# Shaping a nanobody against an actinomycete carrier domain

A glutamate in a short loop, flanked by helices bearing both charged and hydrophobic side chains, marked the site considered here. The target was a carrier domain-containing protein from Actinomycetes, possibly a single domain of it.

Target sequence: MSDDVISTVTGIVAGEFGLPAADIGPDVDLGSLEGADSVKVLRAVAKIERTYDIELEDDQVFGLKTVRDAATLVVATLAEKEPSGGGR

Starting nanobody (VHH): QVQLVESGGGLVQPGGSLRLSCAASGFFFLIRTMTWVRQAPGKGPEWIATIDFDGDLAYDDSTKGRFTISRDNAKNTLYLQMTSLKPEDTALYYCAKDPRNSLDLKSLNFDYRGPGTQVTVSS

The two are predicted to dock like this:
């Protein structure tokens, strides 16, 4: 797992929740954060999609509980976009 | 199922005003970029205005200053306020949903559109 993806996703979530990034550990349940609601989570997902130019499916989004979950999906989705053989 | 239903069209005299509405259901409206498009008889689709989930706006130059896009996320409704209407504004107006929250707000890449509402500007 790339630490820069976790760091970027943490910053996006922190911005939407109005919390310091330091308060959001990668394995913290997002539903347990102060002021958590589904609107903030969905807005964070939209910013993640825009940041990485990816589309996440609704069922993948529904299953996210932590920053690490989101970062894992980002990495997996980005890996699907990269050609394995380079210029081949 | 994604549904988009436009309303508010009609016959109006030049210089008049109309407010179009687009009622959305079947997707997370509050996080999606939404677009108004029009199509006059015998012409291809023409992009009018876009509003993203953060409220950032883009307008086509030909209607800028006369048309205003807005959204009410609590009502899942997109609006187009039209003023100073001209005969060349006569068209079918429809709303469209962008599947991604791309930074290119002027894109015509949408996955769903509504059936549209007719606007006719005639004296």
């Amino acid at each position: 797992m790339s630490d820069d993806v976790i760091s970027t996703v943490t910053g996006i979530v922190a911005g939407e929740f109005g919390l310091p990034a330091a308060d959001i550990g990668p394995d913290v349940d997002l539903g347990s954060l102060e002021g958590a609601d589904s609107v903030k989570v969905l807005r964070a997902v939209a910013k993640i999609e825009r940041t990485y130019d990816i589309e996440l499916e609704d069922d993948q989004v529904f299953g996210l509980k932590t920053v690490r979950d989101a970062a894992t999906l980002v990495v997996a989705t980005l890996a699907e976009k990269e050609p394995s053989g380079g210029g081949r | 199922q994604v549904q988009l239903v436009e309303s508010g069209g009609g016959l109006v005299q030049p210089g008049g005003s109309l407010r179009l509405s687009c009622a959305a259901s079947g997707f997370f409206f509050l996080i999606r970029t939404m677009t108004w498009v029009r199509q006059a008889p015998g012409k291809g689709p023409e992009w009018i205005a876009t509003i993203d989930f953060d409220g950032d706006l883009a307008y086509d130059d030909s209607t800028k200053g006369r048309f205003t896009i807005s959204r009410d996320n609590a009502k899942n409704t997109l609006y187009l306020q039209m003023t100073s209407l001209k005969p060349e504004d006569t068209a079918l107006y429809y709303c469209a949903k962008d599947p991604r929250n791309s930074l290119d707000l002027k894109s015509l890449n949408f996955d769903y559109r509504g059936p549209g509402t007719q606007v006719t500007v005639s004296s």

All structures and outcomes came from computation, and none was measured in an experiment. Residues were numbered sequentially along each chain, without an antibody scheme. Every change was made in the binder, and each design was compared with the parent sequence, meaning the best one up to that point.

## R100G

Arg100 in CDR3 became glycine. The starting nanobody had no reliable placement on the target, so the arginine had no assignable contacts. The design outperformed the start in silico and became the parent sequence. Gly100 only grazed target Glu55, suggesting that the benefit came from reduced bulk or a freer backbone.

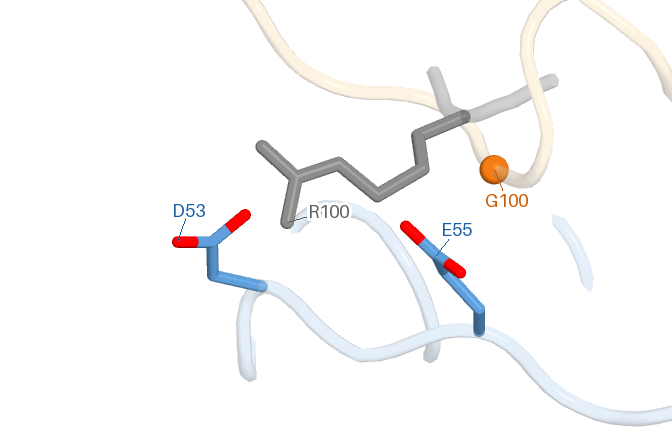
R100G near target Asp53 and Glu55, with the old side chain in gray, the new residue in orange and target residues in blue. These views use one predicted model apiece and draw its polar contacts as dashes; the text goes by what most predictions agree on, which may be fewer bonds.

## N101F

Phenylalanine replaced CDR3 Asn101, which had hydrogen-bonded to target Glu49. The change was predicted to be very harmful and was discarded. No dependable binding mode remained, plausibly because a bulky ring cannot donate the hydrogen bond that an amide offers a carboxylate.

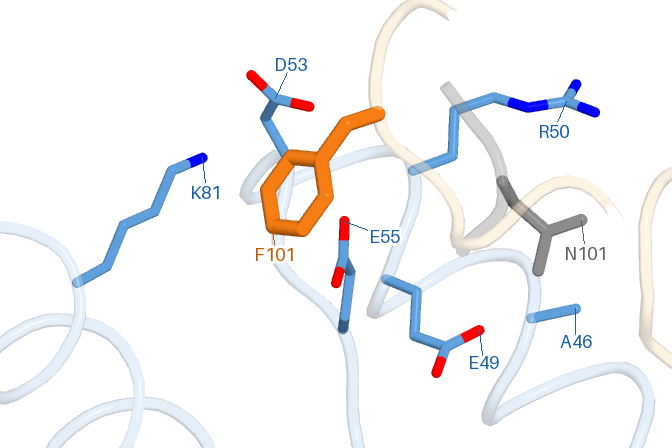
N101F laid onto the parent sequence's pose, near target Ala46, Glu49, Arg50 and Glu55.

## G100N

Gly100, in light contact with target Glu55, was changed to asparagine. This design underperformed in silico, so glycine stayed. The complex could no longer be placed with confidence. Even a modest side chain may have crowded the loop or restricted its shape.

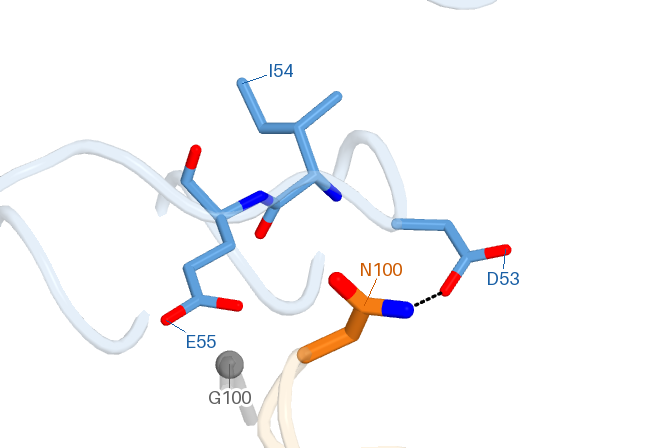
G100N beside target Asp53, Ile54 and Glu55.

## F28R, L30Y and F53Y

These changes altered three hydrophobic binder residues. In CDR1, Phe28 had rested against target Leu42, Asp58, Val61 and Phe62, with a backbone hydrogen bond to Asp58, and Leu30 had touched target Leu42. In CDR2, Phe53 had lain across target Arg43, Ala46, Lys47 and Arg50.

The set was expected to reduce affinity sharply and was dropped. The binder's position became uncertain. Putting a charge on a greasy patch was one possible cause, but no single change could be blamed.

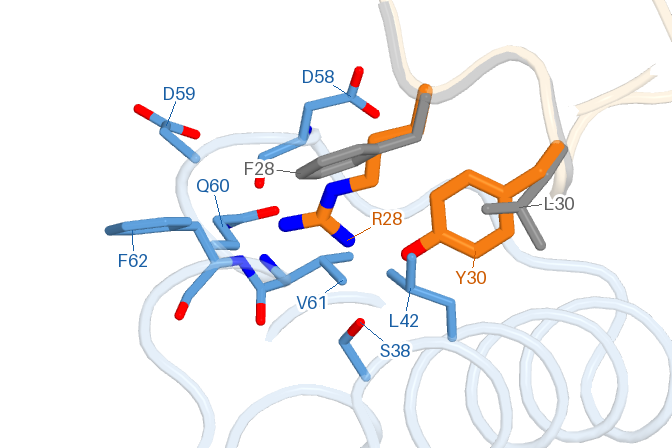
F28R and L30Y laid onto the parent sequence's pose, near target Leu42, Asp58, Val61 and Phe62.

## F28I, I31Y and P99H

This design replaced Phe28 on the patch around target Val61, Ile31 against target Leu42 and Ala46, and Pro99 against target Glu55. It underperformed the parent sequence in silico and was not kept. With no trustworthy pose, the contacts could not explain the loss, although larger rings at binder positions 31 and 99 might have fitted poorly.

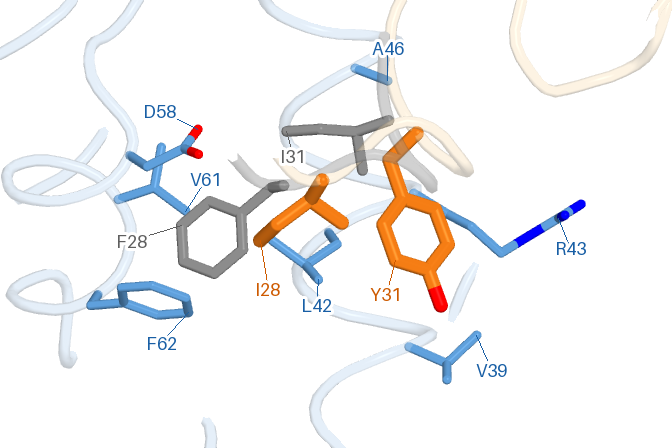
I31Y and F28I with target Leu42, Ala46, Asp58, Val61 and Phe62.

## F28I

Isoleucine was then tried alone in place of Phe28, the neighbor of target Leu42, Asp58, Val61 and Phe62. The change was predicted to be helpful and was carried forward. Ile28 kept all four partners and the backbone hydrogen bond, so a compact, branched side chain perhaps simply fitted better. The preceding loss therefore probably involved I31Y, P99H or both.

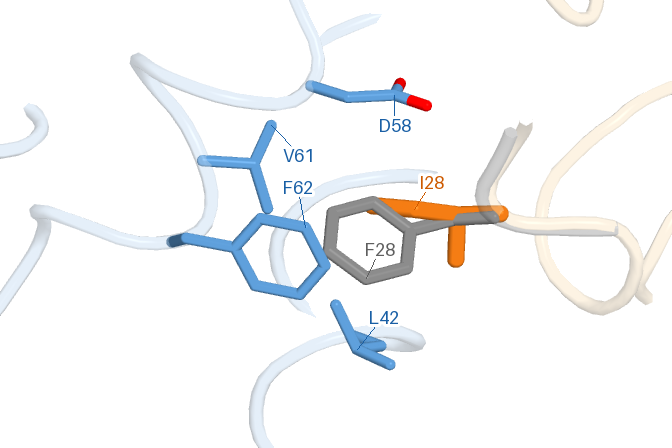
F28I among target Leu42, Asp58, Val61 and Phe62.

## L30M, D98L and F110Y

Of the binder residues replaced here, Leu30 had leaned on target Leu42, while Asp98 and Phe110 in CDR3 had made no lasting contact. The combination was expected to enhance affinity, and all three changes entered the parent sequence.

Met30 reached target Val39 as well as Leu42, as suits a long, flexible, nonpolar side chain. Leu98 and Tyr110 still lacked steady partners. Elsewhere, binder Lys97 gained a salt bridge and Gly100 a backbone hydrogen bond, both to target Glu55, and binder Asn101 settled against target Arg50. Binder Arg32 lost its hydrogen bond to the backbone of target Leu56, and Pro99 eased away from target Glu55. The gain could have come from wider packing, a resettled CDR3 or both.

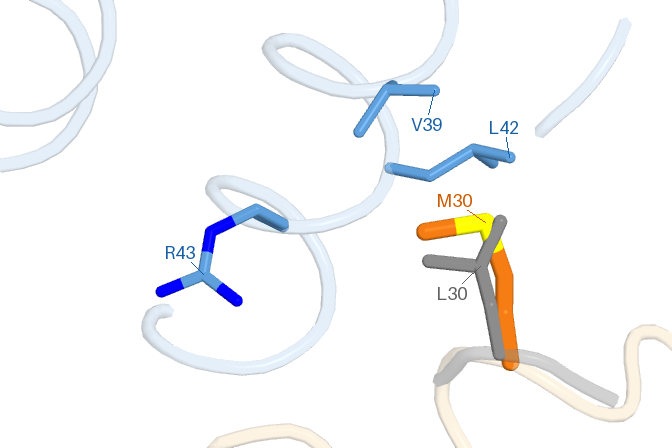
L30M next to target Val39, Leu42 and Arg43.

## R32H

Histidine took the place of CDR1 Arg32, which had formed salt bridges with target Glu49 and Glu55 and lain against the latter. The design underperformed badly in silico, and arginine was retained. No convincing pose emerged. Being shorter and mostly neutral, histidine probably could not span the two carboxylates.

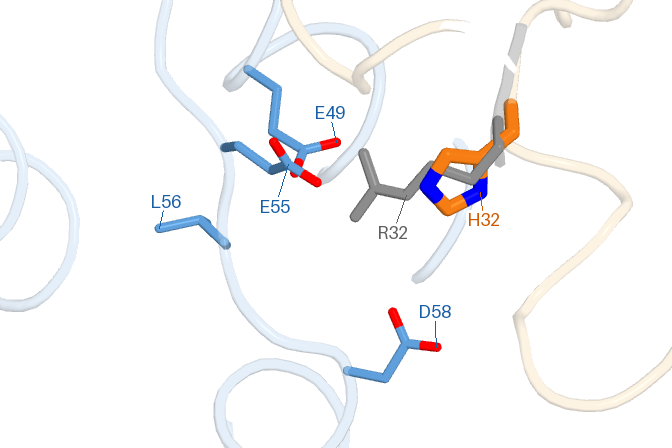
R32H with target Glu49, Glu55, Leu56 and Asp58.

## D52Q, F53Q and P99H

Before these changes, binder Asp52 had formed a salt bridge with target Arg50, Phe53 had covered target Ala46, Lys47 and Arg50, and Pro99 had brushed target Glu55. The trio was predicted to be harmful and was set aside.

Gln52 and His99 made no steady contact, and Gln53 touched only target Ala46. Binder Asp54 switched its salt bridge from target Arg43 to Arg50. Binder Asn101 lost its hydrogen bonds to target Glu49 and Arg50, although Arg32 regained its bond to target Leu56. Removing both a charge and a ring likely loosened the hold on this basic helix.

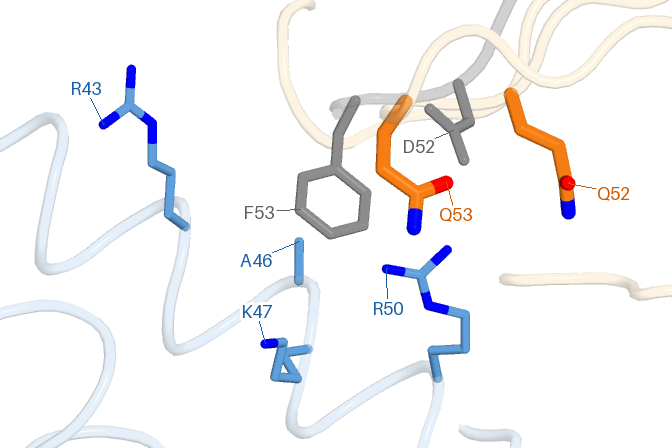
F53Q and D52Q facing target Arg43, Ala46, Lys47 and Arg50.

## F53Q, P99H and N101V

The same changes to Phe53, on the target helix, and Pro99, near target Glu55, were now combined with valine at position 101. Asn101 had hydrogen-bonded to target Glu49 and met target Arg50 through packing and a backbone hydrogen bond. A large reduction in affinity was expected, and the parent sequence stood. Unlike the previous design, this one had no credible pose, which hinted at the importance of the Asn101 amide without isolating it.

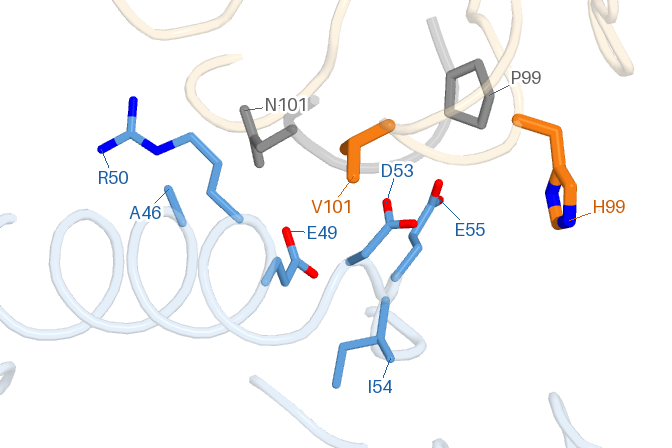
N101V and P99H near target Glu49, Arg50, Asp53 and Glu55.

## I28Y, G100M and L103D

Here the changes fell on Ile28, seated by target Leu42, Asp58, Val61 and Phe62; Gly100, with its backbone bond to target Glu55; and Leu103, resting on target Arg50. Together they were predicted to be strongly harmful, and none was adopted. The binder had no well-defined placement. Added bulk at positions 28 and 100 was a reasonable suspect, given the earlier single changes there.

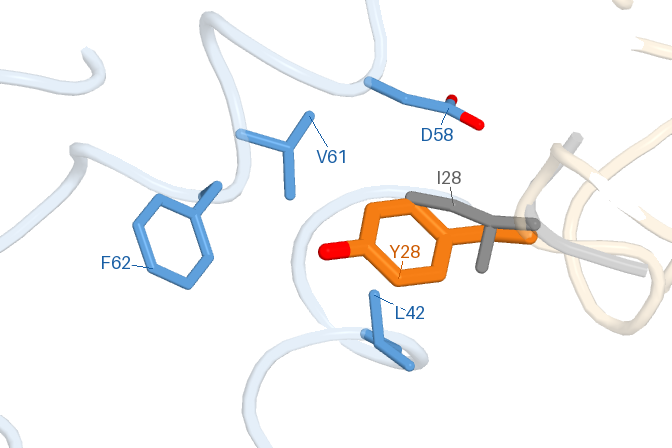
I28Y against target Leu42, Asp58, Val61 and Phe62.

## F27I, K97V and D111N

Binder Phe27 had skimmed target Asp58. The other two replaced residues had faced target Glu55, Lys97 in a salt bridge and Asp111 as a nearby like charge. The design underperformed in silico and was abandoned.

Ile27 remained marginal, and Asn111 hydrogen-bonded to target Glu55. However, Val97 had no steady partner, and the backbone bond from Gly100 disappeared. Relieving a repulsion apparently did not make up for those losses.

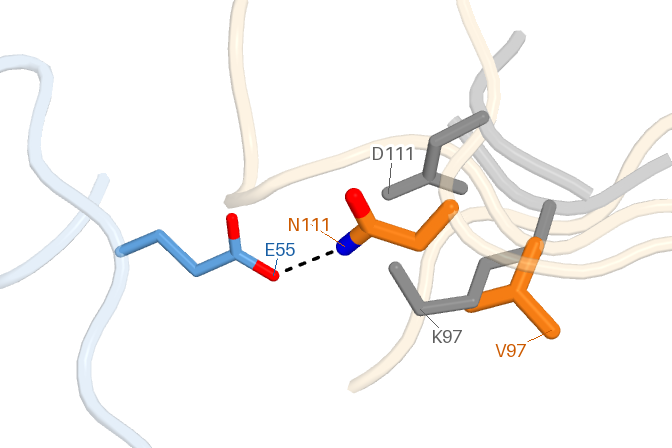
D111N and K97V around target Glu55.

## R32W

Tryptophan was substituted for Arg32, the salt-bridge partner of target Glu49 and Glu55. This was expected to reduce affinity greatly, so arginine stayed. The binder adopted a different pose, with Trp32 against target Asp58, Val61 and Phe62. As with histidine, the likely problem was the loss of a long, positive side chain to anchor the binder among the target's acids.

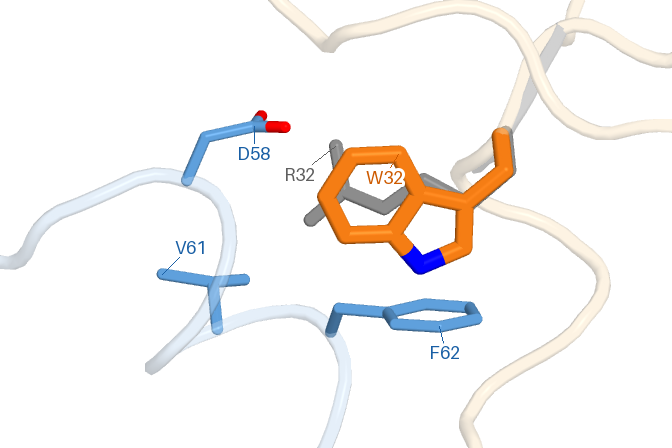
R32W with the old binder laid onto the new pose, beside target Asp58, Val61 and Phe62.

## G55D, P99V and L103G

In the parent sequence, CDR2 Gly55 had no stable contact, Pro99 lightly touched target Glu55, and Leu103 lay against target Arg50. The design replacing all three outperformed it in silico and became the new parent sequence.

Binder Asp55 found no steady partner, Val99 still only brushed target Glu55, and Gly103 scarcely reached target Arg50, which also lost its packing with binder Phe53. The contacts did not explain the improvement.

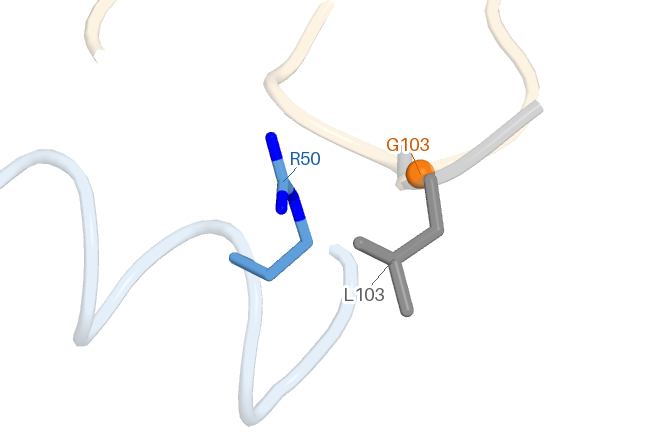
L103G beside target Arg50.

## L98R

Leu98, by now just within reach of target Glu55, became arginine. The change was predicted to be harmful and was not retained. Arg98 made the same faint contact and formed no salt bridge. A positive charge near an acid presumably offered little without the geometry to pair with it.

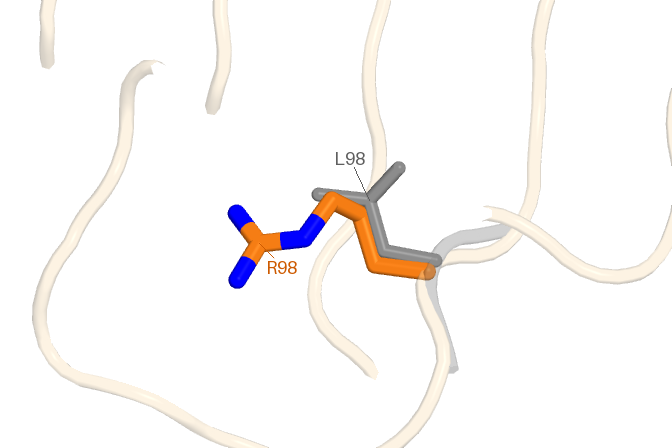
L98R, with no target residue close enough to be drawn.

## I28F

Phenylalanine was restored in place of Ile28, which had been nestled against target Leu42, Asp58 and Val61. The reversal underperformed in silico, leaving isoleucine in place. Phe28 had the same partners and the same backbone bond to target Asp58. The preference thus held in two sequence backgrounds, probably for reasons of shape.

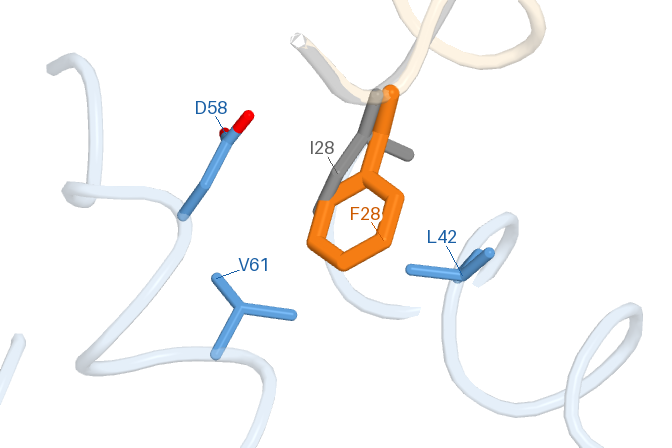
I28F among target Leu42, Asp58 and Val61.

## D54E, L57T and G100R

This design changed Asp54, paired with target Arg43; Leu57, which had no regular contact; and Gly100, linked by a backbone hydrogen bond to target Glu55. It was expected to reduce affinity, and the parent sequence was kept.

Binder Glu54 formed salt bridges with target Lys47 and Arg50 instead, Thr57 stayed unengaged, and binder Phe53 regained target Arg50. Arg100 preserved the backbone bond and added packing against target Asp53 and Ile54. The new contacts may have been outweighed by the lost pairing with target Arg43 or by strain in CDR3.

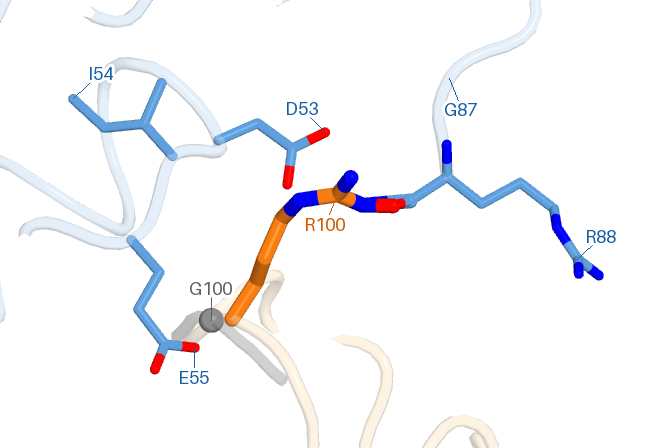
G100R near target Asp53, Ile54, Glu55, Gly87 and Arg88.

## G103Q

Glutamine replaced Gly103, which had made only glancing contact with target Arg50. The change was predicted to be harmless but brought no clear gain, so glycine remained. Gln103 did lie against target Arg50, suggesting that packing at this spot contributed little.

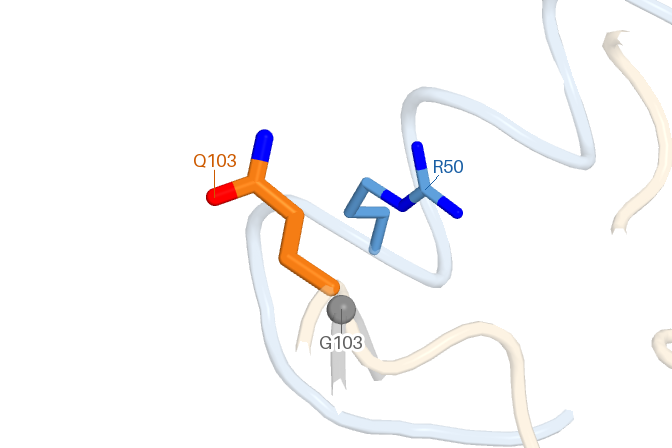
G103Q beside target Arg50.

## The resulting nanobody and the target's preferences

The best design overall was the one that introduced G55D, P99V and L103G, on top of F28I, L30M, D98L, R100G and F110Y. It far outperformed the start in silico and had a confidently predicted interface.

Its sequence: QVQLVESGGGLVQPGGSLRLSCAASGFIFMIRTMTWVRQAPGKGPEWIATIDFDDDLAYDDSTKGRFTISRDNAKNTLYLQMTSLKPEDTALYYCAKLVGNSGDLKSLNYDYRGPGTQVTVSS

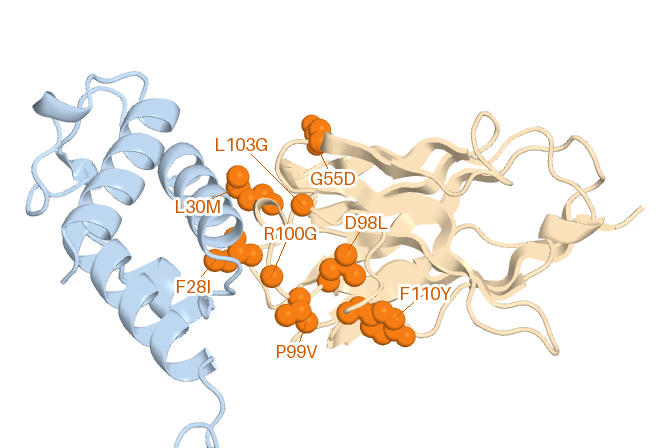
The whole final complex, with the target in pale blue, the binder in pale orange and side chains that differ from the start as orange spheres.

The predictions favored aliphatic side chains in CDR1 for the target's hydrophobic patch. Binder Ile28, Met30 and Ile31 all met target Leu42 and extended to target Val61, Val39 and Ala46, respectively. Isoleucine was preferred to phenylalanine at position 28.

For the target's acids, they favored positive charges and hydrogen-bond donors. Binder Arg32 ended up bridging target Glu49 and Asp58, lying against Glu55 and bonding to the Leu56 backbone. Binder Asn101 engaged target Glu49 and Arg50, while Lys97 and Gly100 held target Glu55. Single changes supported Arg32, Asn101 and Gly100 directly.

The target's basic helix was matched by a ring between two acids in CDR2. Binder Asp52 paired with target Arg50, Phe53 covered target Ala46 and Lys47, and Asp54 paired with target Arg43. These positions, like Lys97, were tested only in combinations, so their individual worth was less certain.

Above all, the predictions argued against trading the binder's Arg32 or Asn101 for a ring, and they also disfavored a side chain at position 100 or arginine at 98. They favored keeping charges paired and CDR3 compact at position 100 over simply adding contacts.